# Fitting an antibody Fv to the copper chaperone PCu(A)C

An arginine projects from a strand of the bacterial copper chaperone PCu(A)C, offering both a positive charge and a long side chain to lie against. Our antibody Fv covers this residue, a second arginine and nearby proline-rich loops. All structures and binding effects here are computed, and none has been tested experimentally.

Target sequence: MKTGLLIPAIAMLAACQQPATLSVDKAWVRLSPVADAPASAYFTLKGGAKDETLTRVEAPEAARAEMHERVSKAGIESMADLKLVALRAGDQVVFAPGGKHVMLFGLQPSAQPGKTTPLVFTFASGQKITVSAKVVPPGGTAPSD

Starting Fv: VH: QVQLVQSGAEVKKPGSSVKVSCKASGGFLRSYIISWVRQAPGQGLEWMGWIFPKYGSPNYAQKFQGRVIITADESSNTAYMELNSLKSEDTAVYYCAKMRFIFNPPLGDGYTGWLDIWGQGTMVTVSS VL: DIVLTQTPLSLPVSLGDQASISCRSSQSLLDSDEIPFLHWYLQKPGQSPKLLIYKVSNRASGVPDRFSGSGSGTDFTLKISRVEAEDLGVYFCSQTSENFPETFGAGTKLELK

In silico complex, binder last:
Amino acid sequence: MKTGLLIPAIAMLAACQQPATLSVDKAWVRLSPVADAPASAYFTLKGGAKDETLTRVEAPEAARAEMHERVSKAGIESMADLKLVALRAGDQVVFAPGGKHVMLFGLQPSAQPGKTTPLVFTFASGQKITVSAKVVPPGGTAPSD
Amino acid sequence: QVQLVQSGAEVKKPGSSVKVSCKASGGFLRSYIISWVRQAPGQGLEWMGWIFPKYGSPNYAQKFQGRVIITADESSNTAYMELNSLKSEDTAVYYCAKMRFIFNPPLGDGYTGWLDIWGQGTMVTVSS
Amino acid sequence: DIVLTQTPLSLPVSLGDQASISCRSSQSLLDSDEIPFLHWYLQKPGQSPKLLIYKVSNRASGVPDRFSGSGSGTDFTLKISRVEAEDLGVYFCSQTSENFPETFGAGTKLELK
């Protein structure tokens, strides 16, 4: 039995792995049940081919945006500022209720449920990503795709 | 001063549905979160769900998901709670209540709330 | 879900007694200091519940100063310095936040001996 079985087709059938692309997925904004209190933004950061650092999130329709994280230490919940968010190549960082979030202060009244509002993400590399975040009412959950 | 007035007592058979109304006066329902809470005879209070009529967006307790429908009609200034597939265990007084929330900055996106105005209650009896 | 455990479930008193009702949560309801998620209601016989104390220690409008609330973290207390006949009924602790369902303690019935 010759060991000369041709295997060139296996190399041609090797799965073509596409490089991970830096992206921001499933962005949404939850309005506050309290007048004049900030709205909250949530999303998933997906790492691309290189390590990145998220340095800033902005909402053009808000006066100010701040990154925060709800943390629990010794059974006590508190809020911590997020100045920078490290994002390793190919990894994900999730911003979700009860965890990492962006507070949107002074969000314009035009941002209503069923509409979208832009979010702008600035990375230490200088790269910027803009996404349309779906707006949901107070008590709402992540919108489906 | 906001007041909440509920519809009258109802007697229902198992498997049927009930729809309780909660009419607001002294303010616009659109501006309030309305919570629904029930109390079985001799028992404690059980949250069923809430709605913010401005956005038309109900939120339901998991126990009642799929059986309860909470709605609001701004034109009549009235909220509604409909409970389907009634069982004898659903015999209770059903309350609507106005919820007040406050923003709680130290927790970031955290809020706390309480029920500051209650309706008079609606007795629903489920028996064959 | 947050579970609120009230003790006692029944509290027989004489008029003029001090009374103390405990509510314990399965999770912390307070950050470090003064971030209160815990409220109290009184349901008098034949009536709807009424707000008594909000945010651990704040008396609702018209509530006499013989009522006081205290606590932090998981342990909360309602005290009545001198029980009057109008104070009889069932006391419920409660918590509400956007991220958790509303929950109630099972109630404490304050009743005459």

H: and L: mark the binder's heavy and light chains, and target residues have no prefix. Numbering is sequential along each chain, making the two arginines Arg70 and Arg30. Each step applies swaps to the working design, the best so far.

## Step 1: L:L30F and L:E98D

L:Leu30 grazes Ile76, and L:Glu98 rests against Arg30. What follows from enlarging the first and shortening the second?

Predicted affinity is about the same, so neither swap is kept. L:Phe30 brushes Glu77, while L:Asp98 forms a salt bridge with Arg70. A new charge pair need not bring a net gain.

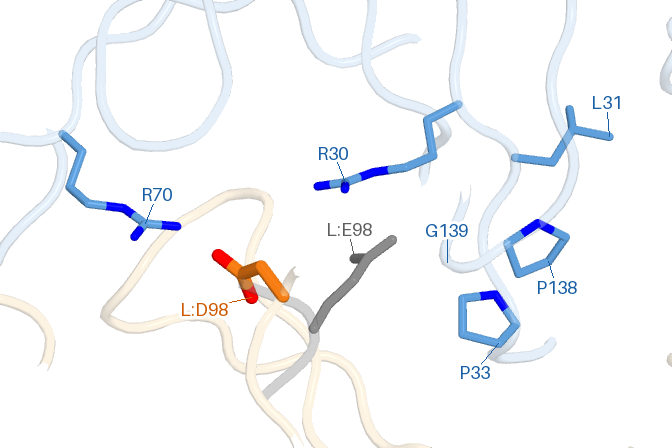
L:E98D near Arg30 and Arg70, with the old side chain gray, the new one orange and target residues blue. Only one of the repeated predictions is pictured each time, with dashes for its possible hydrogen bonds; the text goes by what most predictions agree on, which may be fewer bonds.

## Step 2: H:Y111A and L:E98V

H:Tyr111 lies against Pro33, and L:Glu98 against Arg30. Can smaller, nonpolar residues stand in?

The modelled interaction gets weaker, and both swaps are dropped. The variant has no reliable pose, so blaming either the lost ring or the lost acid is conjecture.

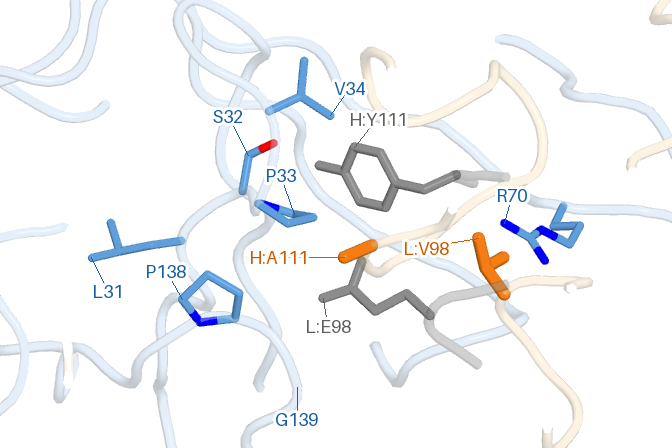
H:Y111A and L:E98V, overlaid on the earlier pose near Pro33, Val34 and Arg70.

## Step 3: H:Y55E and L:D31L

H:Tyr55 nestles among the target's Leu31, Pro113, Pro137 and Pro138, while L:Asp31 touches Glu77. What if the first gains a charge and the second loses one?

Predicted affinity is far lower, and the working design stands. No dependable pose emerges. A carboxylate probably suits that nonpolar patch poorly, though the light-chain swap may contribute.

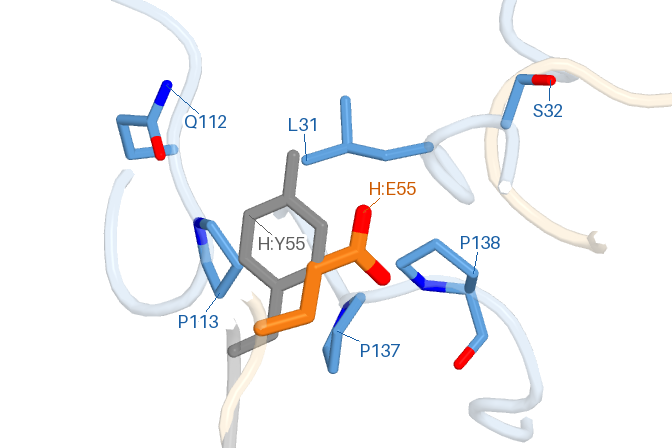
H:Y55E, overlaid on the earlier pose near Leu31, Pro113, Pro137 and Pro138.

## Step 4: H:Y111F and L:S32D

H:Tyr111, on Pro33, sheds its hydroxyl, and L:Ser32, just reaching Ile76, becomes acidic. Does it matter?

The modelled interaction holds roughly steady, and the pair is not adopted. H:Phe111 still covers Pro33, suggesting that the hydroxyl is dispensable here, and L:Asp32 has no lasting contact. H:Phe52 gains contact with Pro33, and H:Asp109 adds interactions with Tyr42 and Gly98.

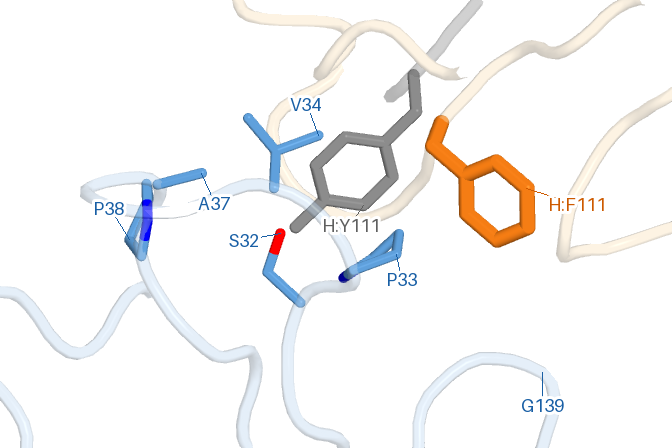
H:Y111F beside Ser32, Pro33 and Val34.

## Step 5: H:P105Y and L:E98D

H:Pro105 skims Met79, and L:Glu98 leans on Arg30. How does a tyrosine fare alongside the shorter acid?

Predicted affinity hardly moves, leaving the working design in place. H:Tyr105 meets the target's Phe105 and L:Asp98 pairs with Arg70, but L:Asn99 loses its hydrogen bond to Arg30. Gains and losses may cancel.

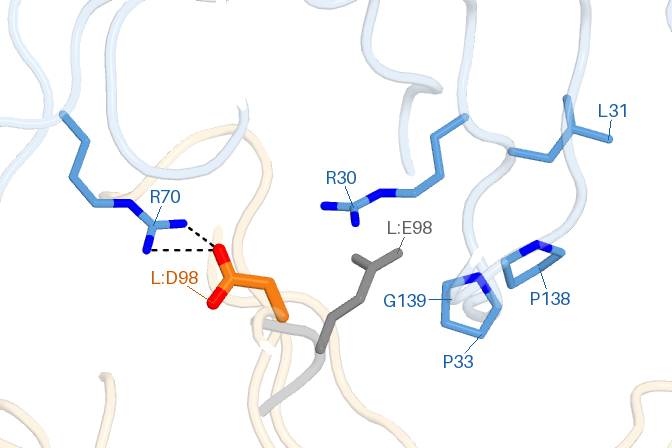
L:E98D with Arg30, Arg70 and Gly139.

## Step 6: H:G110Q and L:E98D

H:Gly110 scarcely reaches Arg70. What happens if it gains an amide side chain while L:Glu98, against Arg30, is shortened?

The modelled interaction gets stronger, and both swaps enter the working design. H:Gln110 hydrogen-bonds to Arg70, which loses its salt bridge with H:Asp109. L:Asp98 now engages Arg30 through a salt bridge and a backbone hydrogen bond. Giving each arginine its own partner plausibly helps, although neither swap is tested alone.

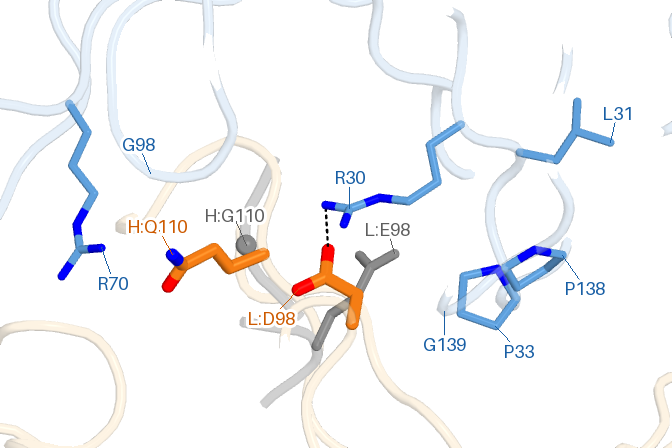
L:E98D and H:G110Q with Arg30, Arg70 and Gly98.

## Step 7: H:D109Q and L:N99W

H:Asp109 hydrogen-bonds to Tyr42 and touches His101, while L:Asn99 hydrogen-bonds to Arg30. How do larger residues do here?

Predicted affinity is lower, so the swaps are discarded. The variant cannot be placed with confidence; crowding or broken hydrogen bonds are possible causes.

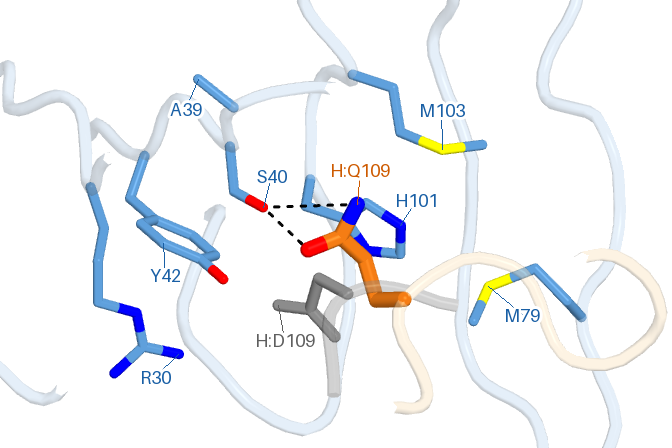
H:D109Q near Arg30, Tyr42 and His101.

## Step 8: L:D33N and L:P101R

Neither L:Asp33 nor L:Pro101 touches the target consistently. What comes of removing a negative charge and adding a positive one?

Predicted affinity is higher, and both swaps carry forward. L:Asn33 lightly brushes Arg70, Pro97 and Gly98, while L:Arg101 finds no steady partner. Elsewhere, H:Gln110 settles against Arg70 and L:Asn99 against Gly139, but H:Phe52 leaves Pro33 and H:Phe103 leaves Val34. These mixed shifts do not clearly explain the gain.

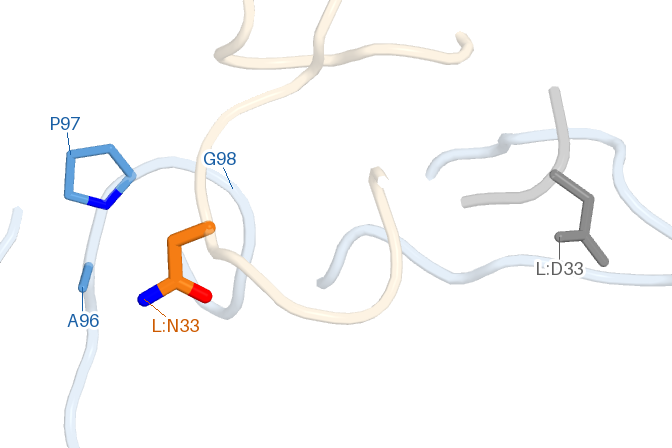
L:D33N near Ala96, Pro97 and Gly98, with the old binder overlaid on the new pose.

## Step 9: H:Y111A and H:W114F

H:Tyr111 now hydrogen-bonds to Ser32 and also covers Pro33 and Val34; H:Trp114 has no regular contact. What does trimming both do?

The modelled interaction is about as strong as before, and neither swap is retained. H:Ala111 still touches Pro33, and H:Phe103 regains Val34, perhaps compensating. This casts suspicion on L:E98V in step 2, although the background differs.

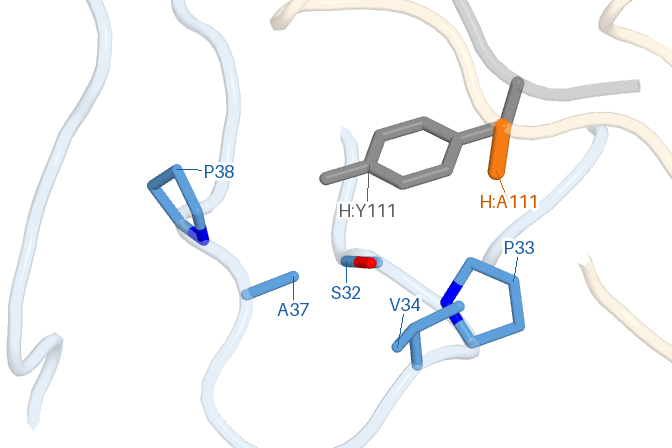
H:Y111A beside Ser32, Pro33 and Val34.

## Step 10: H:F101G and L:L30V

H:Phe101 sits on Pro33, and L:Leu30 grazes Ser72 and Glu77. Can both be smaller?

The modelled interaction weakens, so both stay as they were. H:Gly101 only skims Val34, and L:Val30 makes no stable contact. Aromatic rings stack well on proline, making the lost phenylalanine the likelier cause.

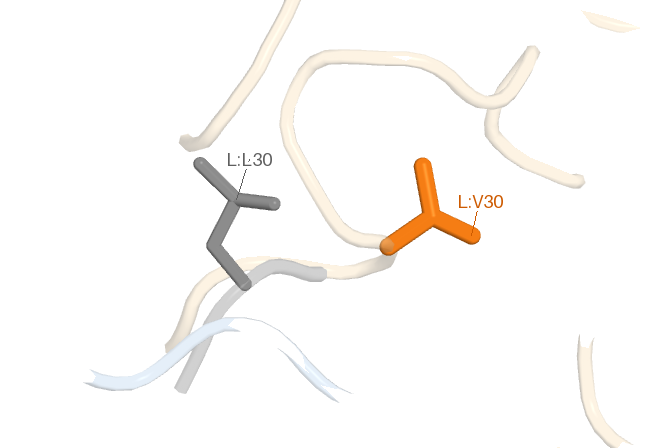
L:L30V, with the old binder overlaid on the new pose and no target residue near enough to draw.

## Step 11: H:I33V and H:L107F

H:Ile33 just reaches Pro33, while H:Leu107 lies against Glu77. What if the first shrinks and the second becomes aromatic?

The pair gives higher predicted affinity and joins the working design. H:Val33 has no steady contact, but H:Phe107 spans Arg70 and Glu77, possibly benefiting from a cation–π attraction to the arginine. H:Phe52 also returns to Pro33, and the H:Asp109 backbone hydrogen-bonds to Arg30 and Tyr42, though H:Pro106 loses a backbone bond to Met79. Either swap could contribute.

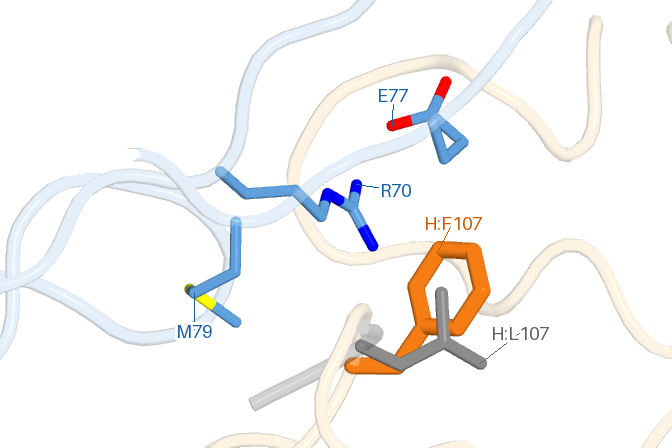
H:L107F with Arg70, Glu77 and Met79.

## Step 12: H:F52Y and L:E34G

H:Phe52 bridges Pro33 and Pro138, whereas L:Glu34 has no persistent contact. How does an added hydroxyl combine with a deleted side chain?

Lower predicted affinity rules the pair out. H:Tyr52 keeps Pro138 but loses Pro33, and L:Gly34 remains unengaged. The hydroxyl may displace the ring, or glycine may loosen its loop.

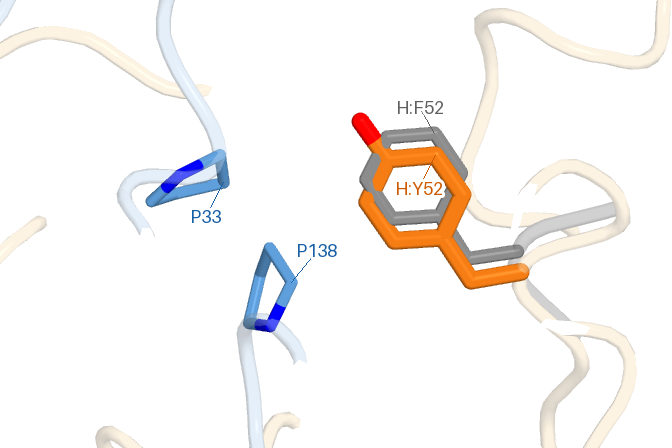
H:F52Y beside Pro33 and Pro138.

## Step 13: H:Y32L and H:S57A

Neither H:Tyr32 nor H:Ser57 currently holds a target contact. What is the effect of making them leucine and alanine?

The modelled interaction gets weaker, and the working design is unchanged. Neither replacement engages the target, so the contacts leave this result unexplained.

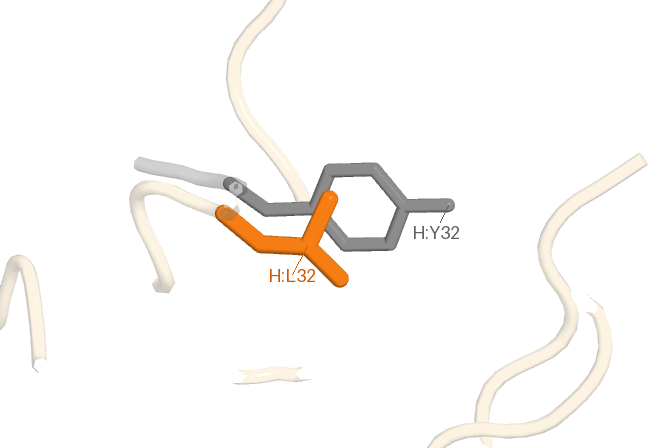
H:Y32L, with no target residue close enough to show.

## Step 14: H:Q110R and L:E34G

H:Gln110 hydrogen-bonds to Arg70 and rests on Pro97 and Gly98; L:Glu34 has no steady target partner. How do arginine and glycine compare?

Predicted affinity is much lower, and the swaps are rejected. H:Arg110 presses its positive charge close to Arg70. H:Asp109 regains its salt bridge there but loses its backbone bond to Tyr42. Repulsion is a likely cause, since L:E34G accompanies a smaller loss in step 12.

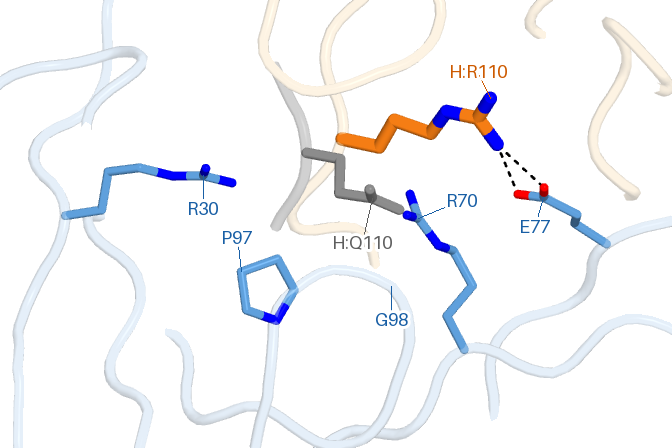
H:Q110R near Arg70, Pro97 and Gly98.

## Step 15: H:Y55N and H:P106T

H:Tyr55 covers Leu31, Pro113, Pro137 and Pro138, while H:Pro106 skims Arg70 and Glu77 through Met79. Can small polar residues serve instead?

The modelled interaction becomes far weaker, so neither is kept. H:Thr106 makes a backbone hydrogen bond with Met79, but H:Asn55 loses Leu31 and Pro138. Together with step 3, this suggests that the patch prefers a broad ring.

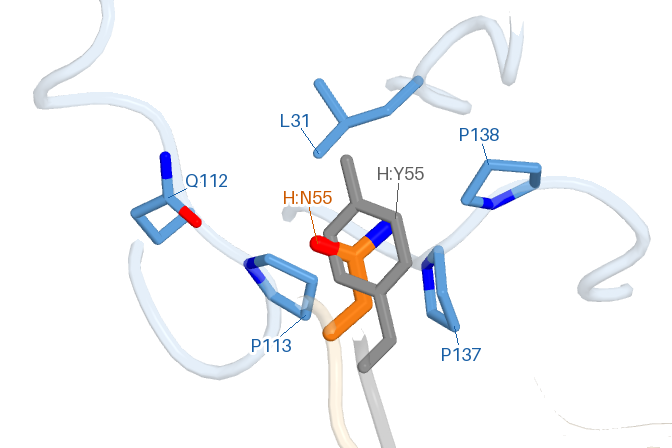
H:Y55N among Leu31, Pro113, Pro137 and Pro138.

## The resulting design

The best design carries H:G110Q, L:E98D, L:D33N, L:P101R, H:I33V and H:L107F. Its predicted affinity is far higher than at the start, and its interface is modelled with confidence.

Final sequence: VH: QVQLVQSGAEVKKPGSSVKVSCKASGGFLRSYVISWVRQAPGQGLEWMGWIFPKYGSPNYAQKFQGRVIITADESSNTAYMELNSLKSEDTAVYYCAKMRFIFNPPFGDQYTGWLDIWGQGTMVTVSS VL: DIVLTQTPLSLPVSLGDQASISCRSSQSLLDSNEIPFLHWYLQKPGQSPKLLIYKVSNRASGVPDRFSGSGSGTDFTLKISRVEAEDLGVYFCSQTSDNFRETFGAGTKLELK

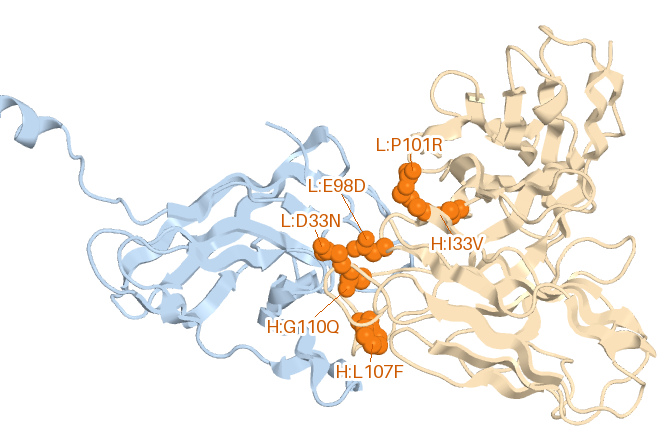
The whole final complex, with the target pale blue, the binder pale orange and changed side chains as orange spheres.

## What this target wants

The predictions favor aromatic rings over the target's prolines: H:Tyr55 on the patch around Pro137, H:Phe52 across Pro33 and Pro138, and H:Phe101 on Pro33. H:Phe103 adds nonpolar contact with Ala37, Pro38 and Met103, while H:Tyr111 appears replaceable despite its broad contact.

Around the arginines, they favor a short acid, L:Asp98, for Arg30, and a neutral amide and a ring, H:Gln110 and H:Phe107, for Arg70. H:Asp109 supplies hydrogen bonds to Tyr42 and Gly98.

Because the swaps come in pairs, these assignments are inferences. The models argue against a positive charge facing Arg70, small polar or acidic replacements for H:Tyr55, removing the ring of H:Phe101, and enlarging H:Asp109 and L:Asn99 together.